# Reading the interface between a minibinder and Gp25 protein

The starting design is an 87-residue minibinder that lays two helices against its target, Gp25 protein.

Target sequence: MSFDSMKATRAVEVAEAIFETLSCGMEVPYTLLADAEELGLSIEAIQEKVEELYGTDEEETDDFI

Starting design: KMNKIPTLLDVLEMVAKVIIKAARSLLAGVPSEKERRRLKEEMRRELREFESNMVRQFEARAKVRPASKGDIGRFWQIMYDIKRAVA

The two are predicted to dock like this:
Amino acid sequence: MSFDSMKATRAVEVAEAIFETLSCGMEVPYTLLADAEELGLSIEAIQEKVEELYGTDEEETDDFI
Amino acid sequence: KMNKIPTLLDVLEMVAKVIIKAARSLLAGVPSEKERRRLKEEMRRELREFESNMVRQFEARAKVRPASKGDIGRFWQIMYDIKRAVA
């Protein structure tokens, strides 16, 4: 991937759009998923952050042991 | 579900990791010191434009919901980390 401010800005926009879609409980359109993959974004990382923000943080990671 | 600063910062942090990795990979692939220096100059110029875009997005969200001191600090820490990668 070439270093490009337009691509970096678009990556922020795409990731935020995926964030919003998931926070509303909707399925992410495959066009957004394809864009995210092209831009090098991790859908799993986005999903994890959405769960952290909109899930029950107090129980999520505290007690892995 | 709103344009929240914490959401923008979380997204920006993820994108920053991608940018840093891409910058390091591109710089490592250049065999000439002269070409590496030119690539760094181009990266810095692109990064200034990206920073300007992110400042604009951060300010737009701060108008809706004022940014905390911690949020402002986190924003600039992320920008600084990206700048270090191309320094």

Every structure and outcome here is a computational prediction, and none comes from an assay.

On binder helix 1, T7 and V11 meet the stretch from target V12 to F19, D10 and M14 lie against target K49, and I19 and L26 reach target F3. On helix 2, E46 hydrogen-bonds to target S5, F50 rests on the helix that follows it, and R61 forms a salt bridge with target E16.

Each candidate is made from the best design so far and compared with it. Residues belong to the binder unless marked as the target's.

## E46Y

What does E46Y do to affinity for the target?

Result: It lowers predicted affinity. E46 rests against target F3 and D4 and hydrogen-bonds to both the backbone and side chain of target S5. With tyrosine, the binder cannot be placed reliably, perhaps because the bulky ring cannot reproduce those bonds.

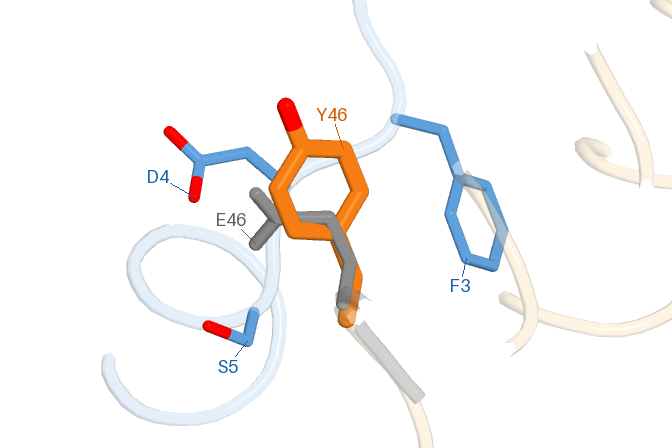
E46Y, with the old side chain in gray, the new one in orange, and target F3, D4 and S5 in blue. These views use one predicted model apiece and draw its polar contacts as dashes; a bond that most other predictions lack is treated as absent in the text.

## L12G

Does L12G hurt or help binding?

Result: It hurts predicted binding badly. L12 only grazes target V12, yet the glycine candidate has no dependable binding pose. So slight a contact hardly explains the loss; glycine may instead destabilize helix 1 or the binder's own packing.

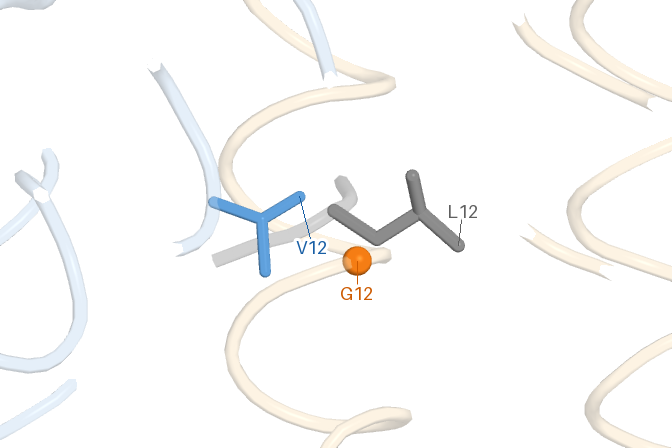
L12G beside target V12.

## M14T

Does M14T improve complementarity at the interface?

Result: No, modelled binding worsens. M14 lies against target A45, I46 and K49, and with threonine the pose becomes uncertain. A hydroxyl group probably suits this largely nonpolar patch poorly.

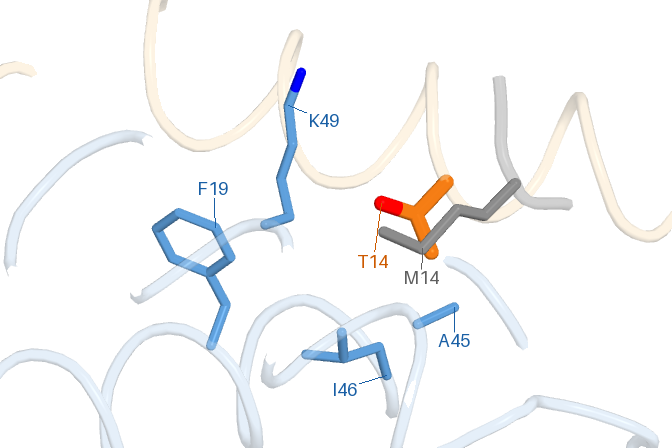
M14T with target F19, A45, I46 and K49.

## E46T

How does E46T affect affinity?

Result: Computed affinity falls. The model no longer settles on a clear complex. Threonine can form hydrogen bonds, but it is likely too short to reach target S5 as glutamate does.

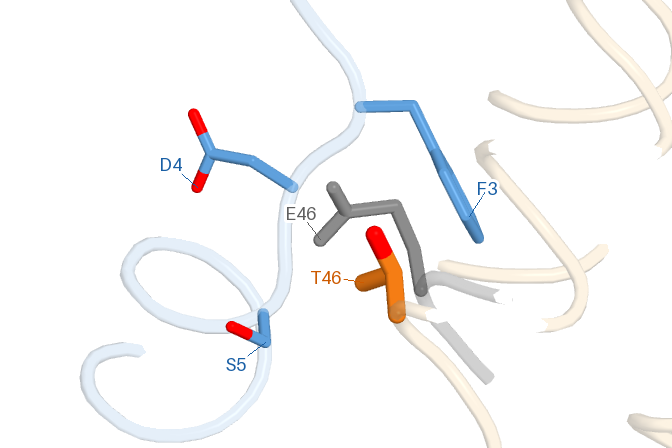
E46T with target F3, D4 and S5.

## M43I

Is M43I a help or a hindrance to binding?

Result: It helps predicted binding and is carried forward. Both side chains touch target F3 from helix 2, and N53 now also nestles against target T9. The more rigid, branched isoleucine may fit the aromatic ring better than flexible methionine.

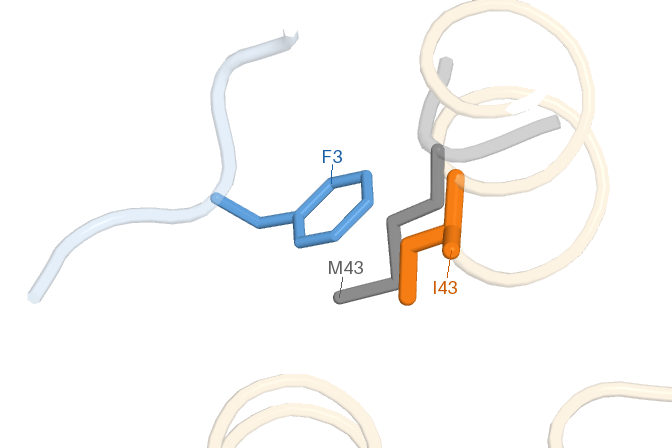
M43I beside target F3.

## E49I

Does E49I make the two surfaces fit better?

Result: No, predicted binding is about the same, so E49 stays. Either side chain touches target S5, while N53 loses its packing against target T9. The negative charge at position 49 appears to matter little.

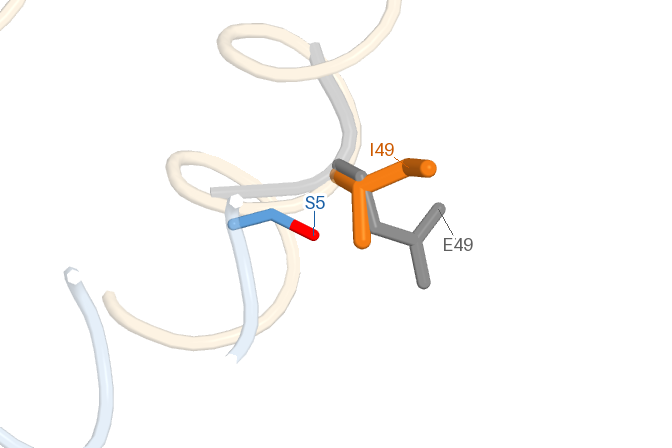
E49I beside target S5.

## F50Y

What happens to affinity with F50Y?

Result: Predicted affinity drops sharply. F50 covers target S5, A8, T9 and V12, whereas the tyrosine candidate cannot be positioned with confidence. The only addition is a hydroxyl, which may be crowded here or buried without a hydrogen-bond partner.

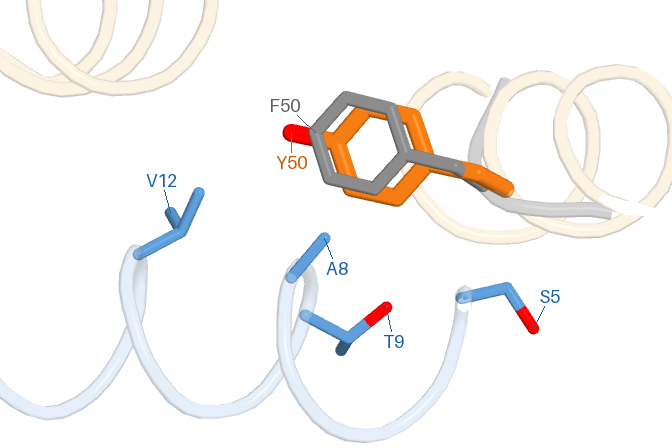
F50Y laid onto the earlier design's pose, with target S5, A8, T9 and V12.

## D10A

Does D10A hurt or help the binder's hold on the target?

Result: It helps, by prediction, and is kept. Alanine gives up the salt bridge from D10 to target K49 but still touches that lysine, which now pairs with E13. Alanine also favors helices more than aspartate does, so it may steady helix 1 while a neighbor supplies the charge.

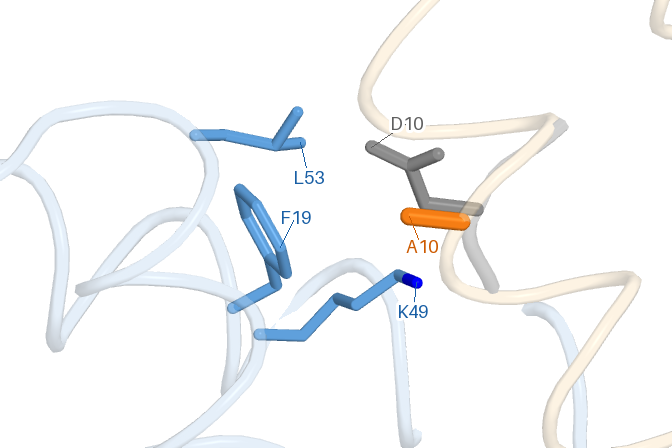
D10A with target F19, K49 and L53.

## K1S

Does K1S improve the match with the target?

Result: Yes, computed binding improves, and S1 joins the best design so far. Neither residue at this loop position makes a lasting contact with the target. Elsewhere E42 comes to touch target S2, but the contacts do not clearly explain the gain.

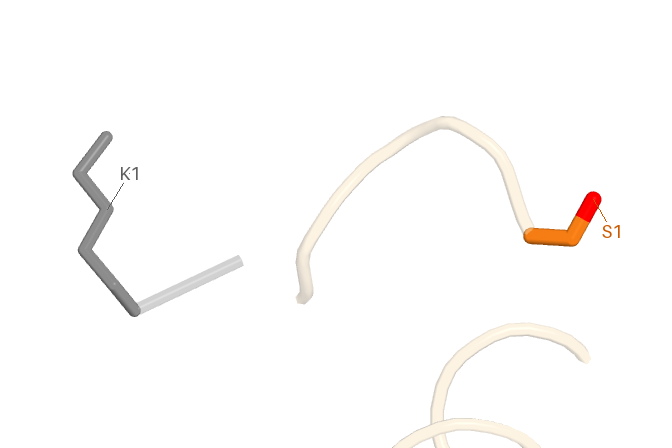
K1S, with the old binder laid onto the new pose and no target residue near enough to draw.

## V11A

What does V11A do to affinity?

Result: It leaves predicted affinity about unchanged, and V11 stays. Alanine keeps valine's contacts with target A15, E16 and F19 but loses target V12, and E42 leaves target S2. New contacts may compensate: T7 and L8 meet target E16, and A10 meets target L53.

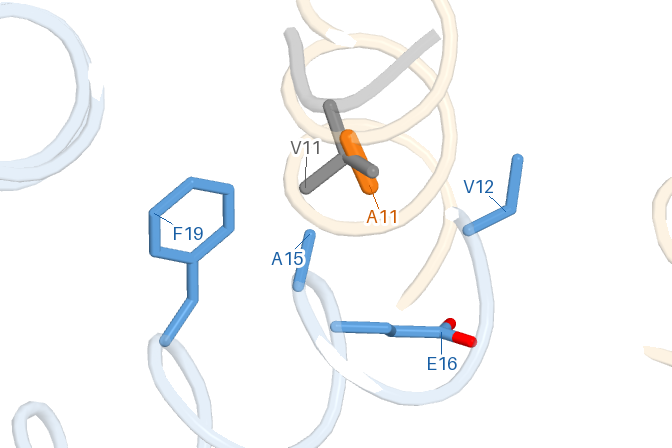
V11A with target V12, A15, E16 and F19.

## L47P

Does L47P help binding or hurt it?

Result: It hurts modelled binding. Proline touches target F3 as leucine does, and F50 gains contact with target S5, but I43 loses target F3 and E42 loses its hydrogen bond and packing with target S2. Proline lacks the backbone NH that a helix relies on, so it probably distorts helix 2.

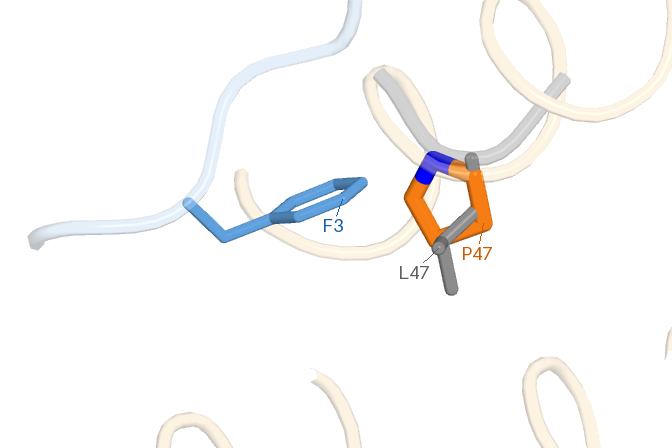
L47P beside target F3.

## T7L

Does T7L improve complementarity with the target?

Result: No, predicted binding worsens. Leucine keeps the contact with target F19 but only leans on target E20, to which threonine hydrogen-bonds. K4 gains a salt bridge to target E20, and E42 leaves target S2. A small hydroxyl-bearing side chain seems to suit this acidic edge better.

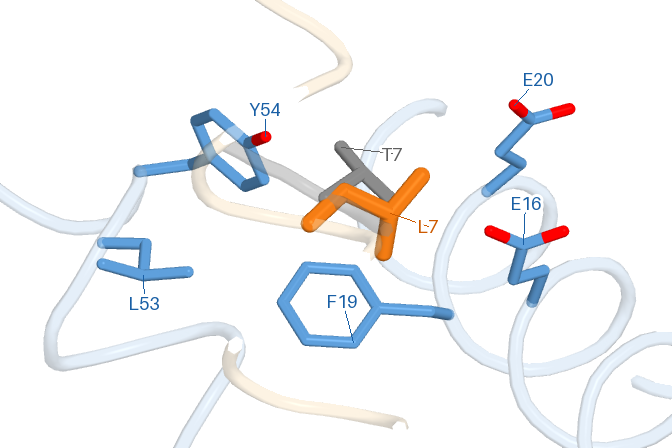
T7L with target E16, F19, E20, L53 and Y54.

## M14V

How does affinity respond to M14V?

Result: Predicted affinity rises, and V14 is carried forward. Valine keeps methionine's contacts with target A45, I46 and K49. T7 gains target E16 and V18 gains target G40, while V11 loses target V12 and E42 loses target S2.

A compact side chain may let helix 1 settle closer to this patch. Threonine has nearly the same shape but fares worse in the starting design, which suggests that the position also needs to be nonpolar.

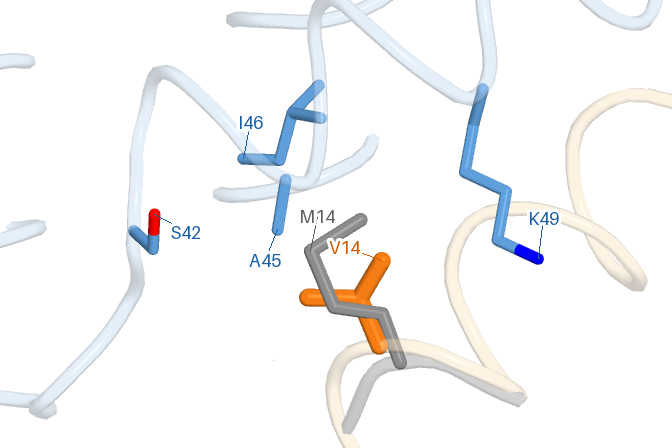
M14V with target S42, A45, I46 and K49.

## E46Q

Does E46Q hurt or help binding?

Result: Neither, by prediction, so E46 stays. Glutamine preserves the packing against target F3 and D4 and the hydrogen bonds to target S5. Set beside tyrosine and threonine, it suggests that reach and hydrogen-bond geometry matter more here than charge.

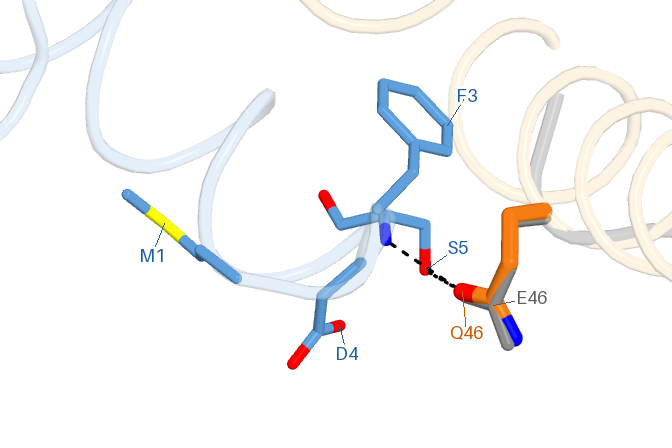
E46Q with target M1, F3, D4 and S5.

## L8F

Does L8F give a better fit at the interface?

Result: No, computed binding is essentially unchanged, and L8 stays. Phenylalanine rests on target V12, which leucine only brushes, but T7 loses contact with target E16. The two changes may cancel.

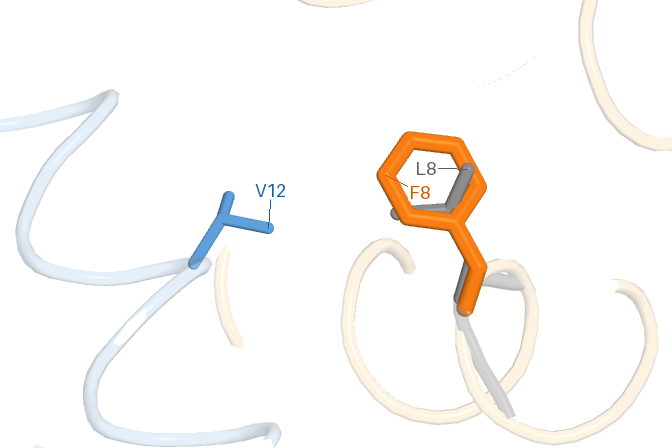
L8F beside target V12.

## I19L

What effect does I19L have on affinity?

Result: Expected affinity stays about level, and I19 is retained. Both isomers sit against target F3 and A8, and with leucine A23 also reaches target F3. The site seems to accept either branching pattern.

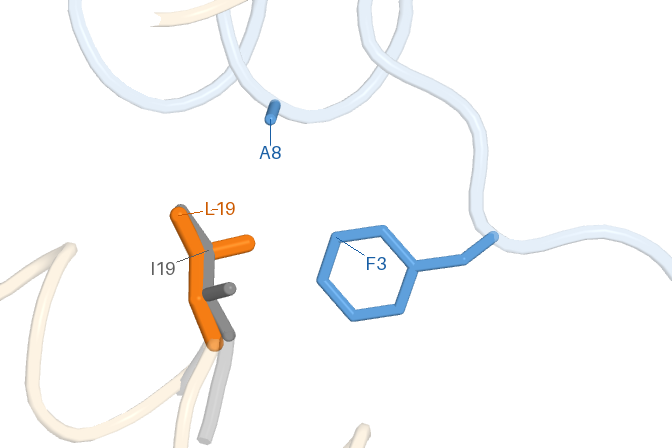
I19L with target F3 and A8.

## L26Q

Is binding hurt or helped by L26Q?

Result: Neither, in the prediction, so L26 stays. Glutamine keeps leucine's contact with target F3 and adds a hydrogen bond to its backbone. That bond may only repay the cost of drawing a polar group out of water.

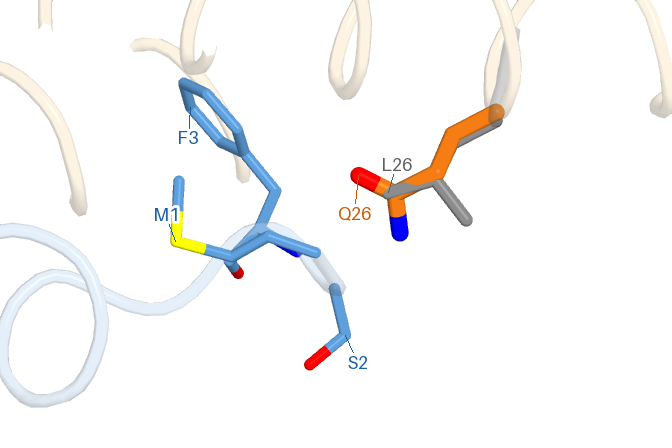
L26Q with target M1, S2 and F3.

## K1S/D10A/M14V/M43I

The best design overall carries K1S/D10A/M14V/M43I. Its predicted binding is far better than that of the start, and its interface is modelled with confidence.

Final design: SMNKIPTLLAVLEVVAKVIIKAARSLLAGVPSEKERRRLKEEIRRELREFESNMVRQFEARAKVRPASKGDIGRFWQIMYDIKRAVA

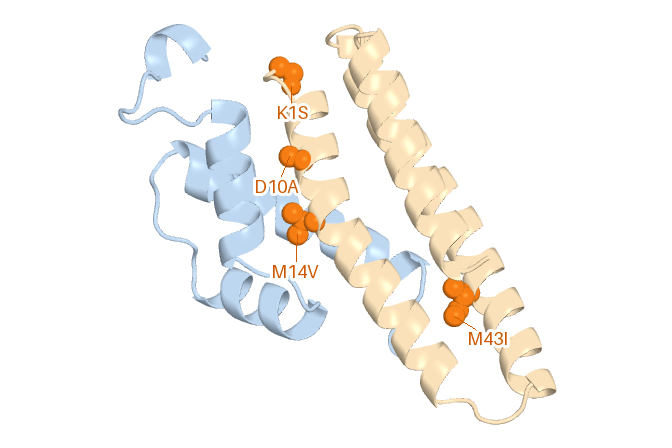
The whole final complex, with the target in pale blue, the binder in pale orange and the side chains that differ from the start as orange spheres.

## What Gp25 wants from a binder

The predictions favor nonpolar side chains across the heart of the interface. I19, L26, I43 and L47 gather around target F3, with isoleucine preferred to methionine at 43. F50, V15 and M54 cover the target helix around its V12. Position 14 does best with compact, hydrophobic valine against target A45, I46 and K49.

They also favor well-placed polar groups: glutamate or glutamine at 46 for target S5, and threonine over leucine at 7 beside target E20. Alanine is preferred to aspartate at 10, with E13 pairing with target K49, and serine to lysine at 1, for no clear reason. The bonds from N53 to target T9 and from R61 to target E16 persist, though no candidate tests them.

The mutations tried at 8, 11, 19, 26 and 49 make little predicted difference, even when they add a contact. The predictions argue against a hydroxyl at 14 or 50, a short or bulky aromatic replacement at 46, and helix-weakening residues such as glycine at 12 or proline at 47.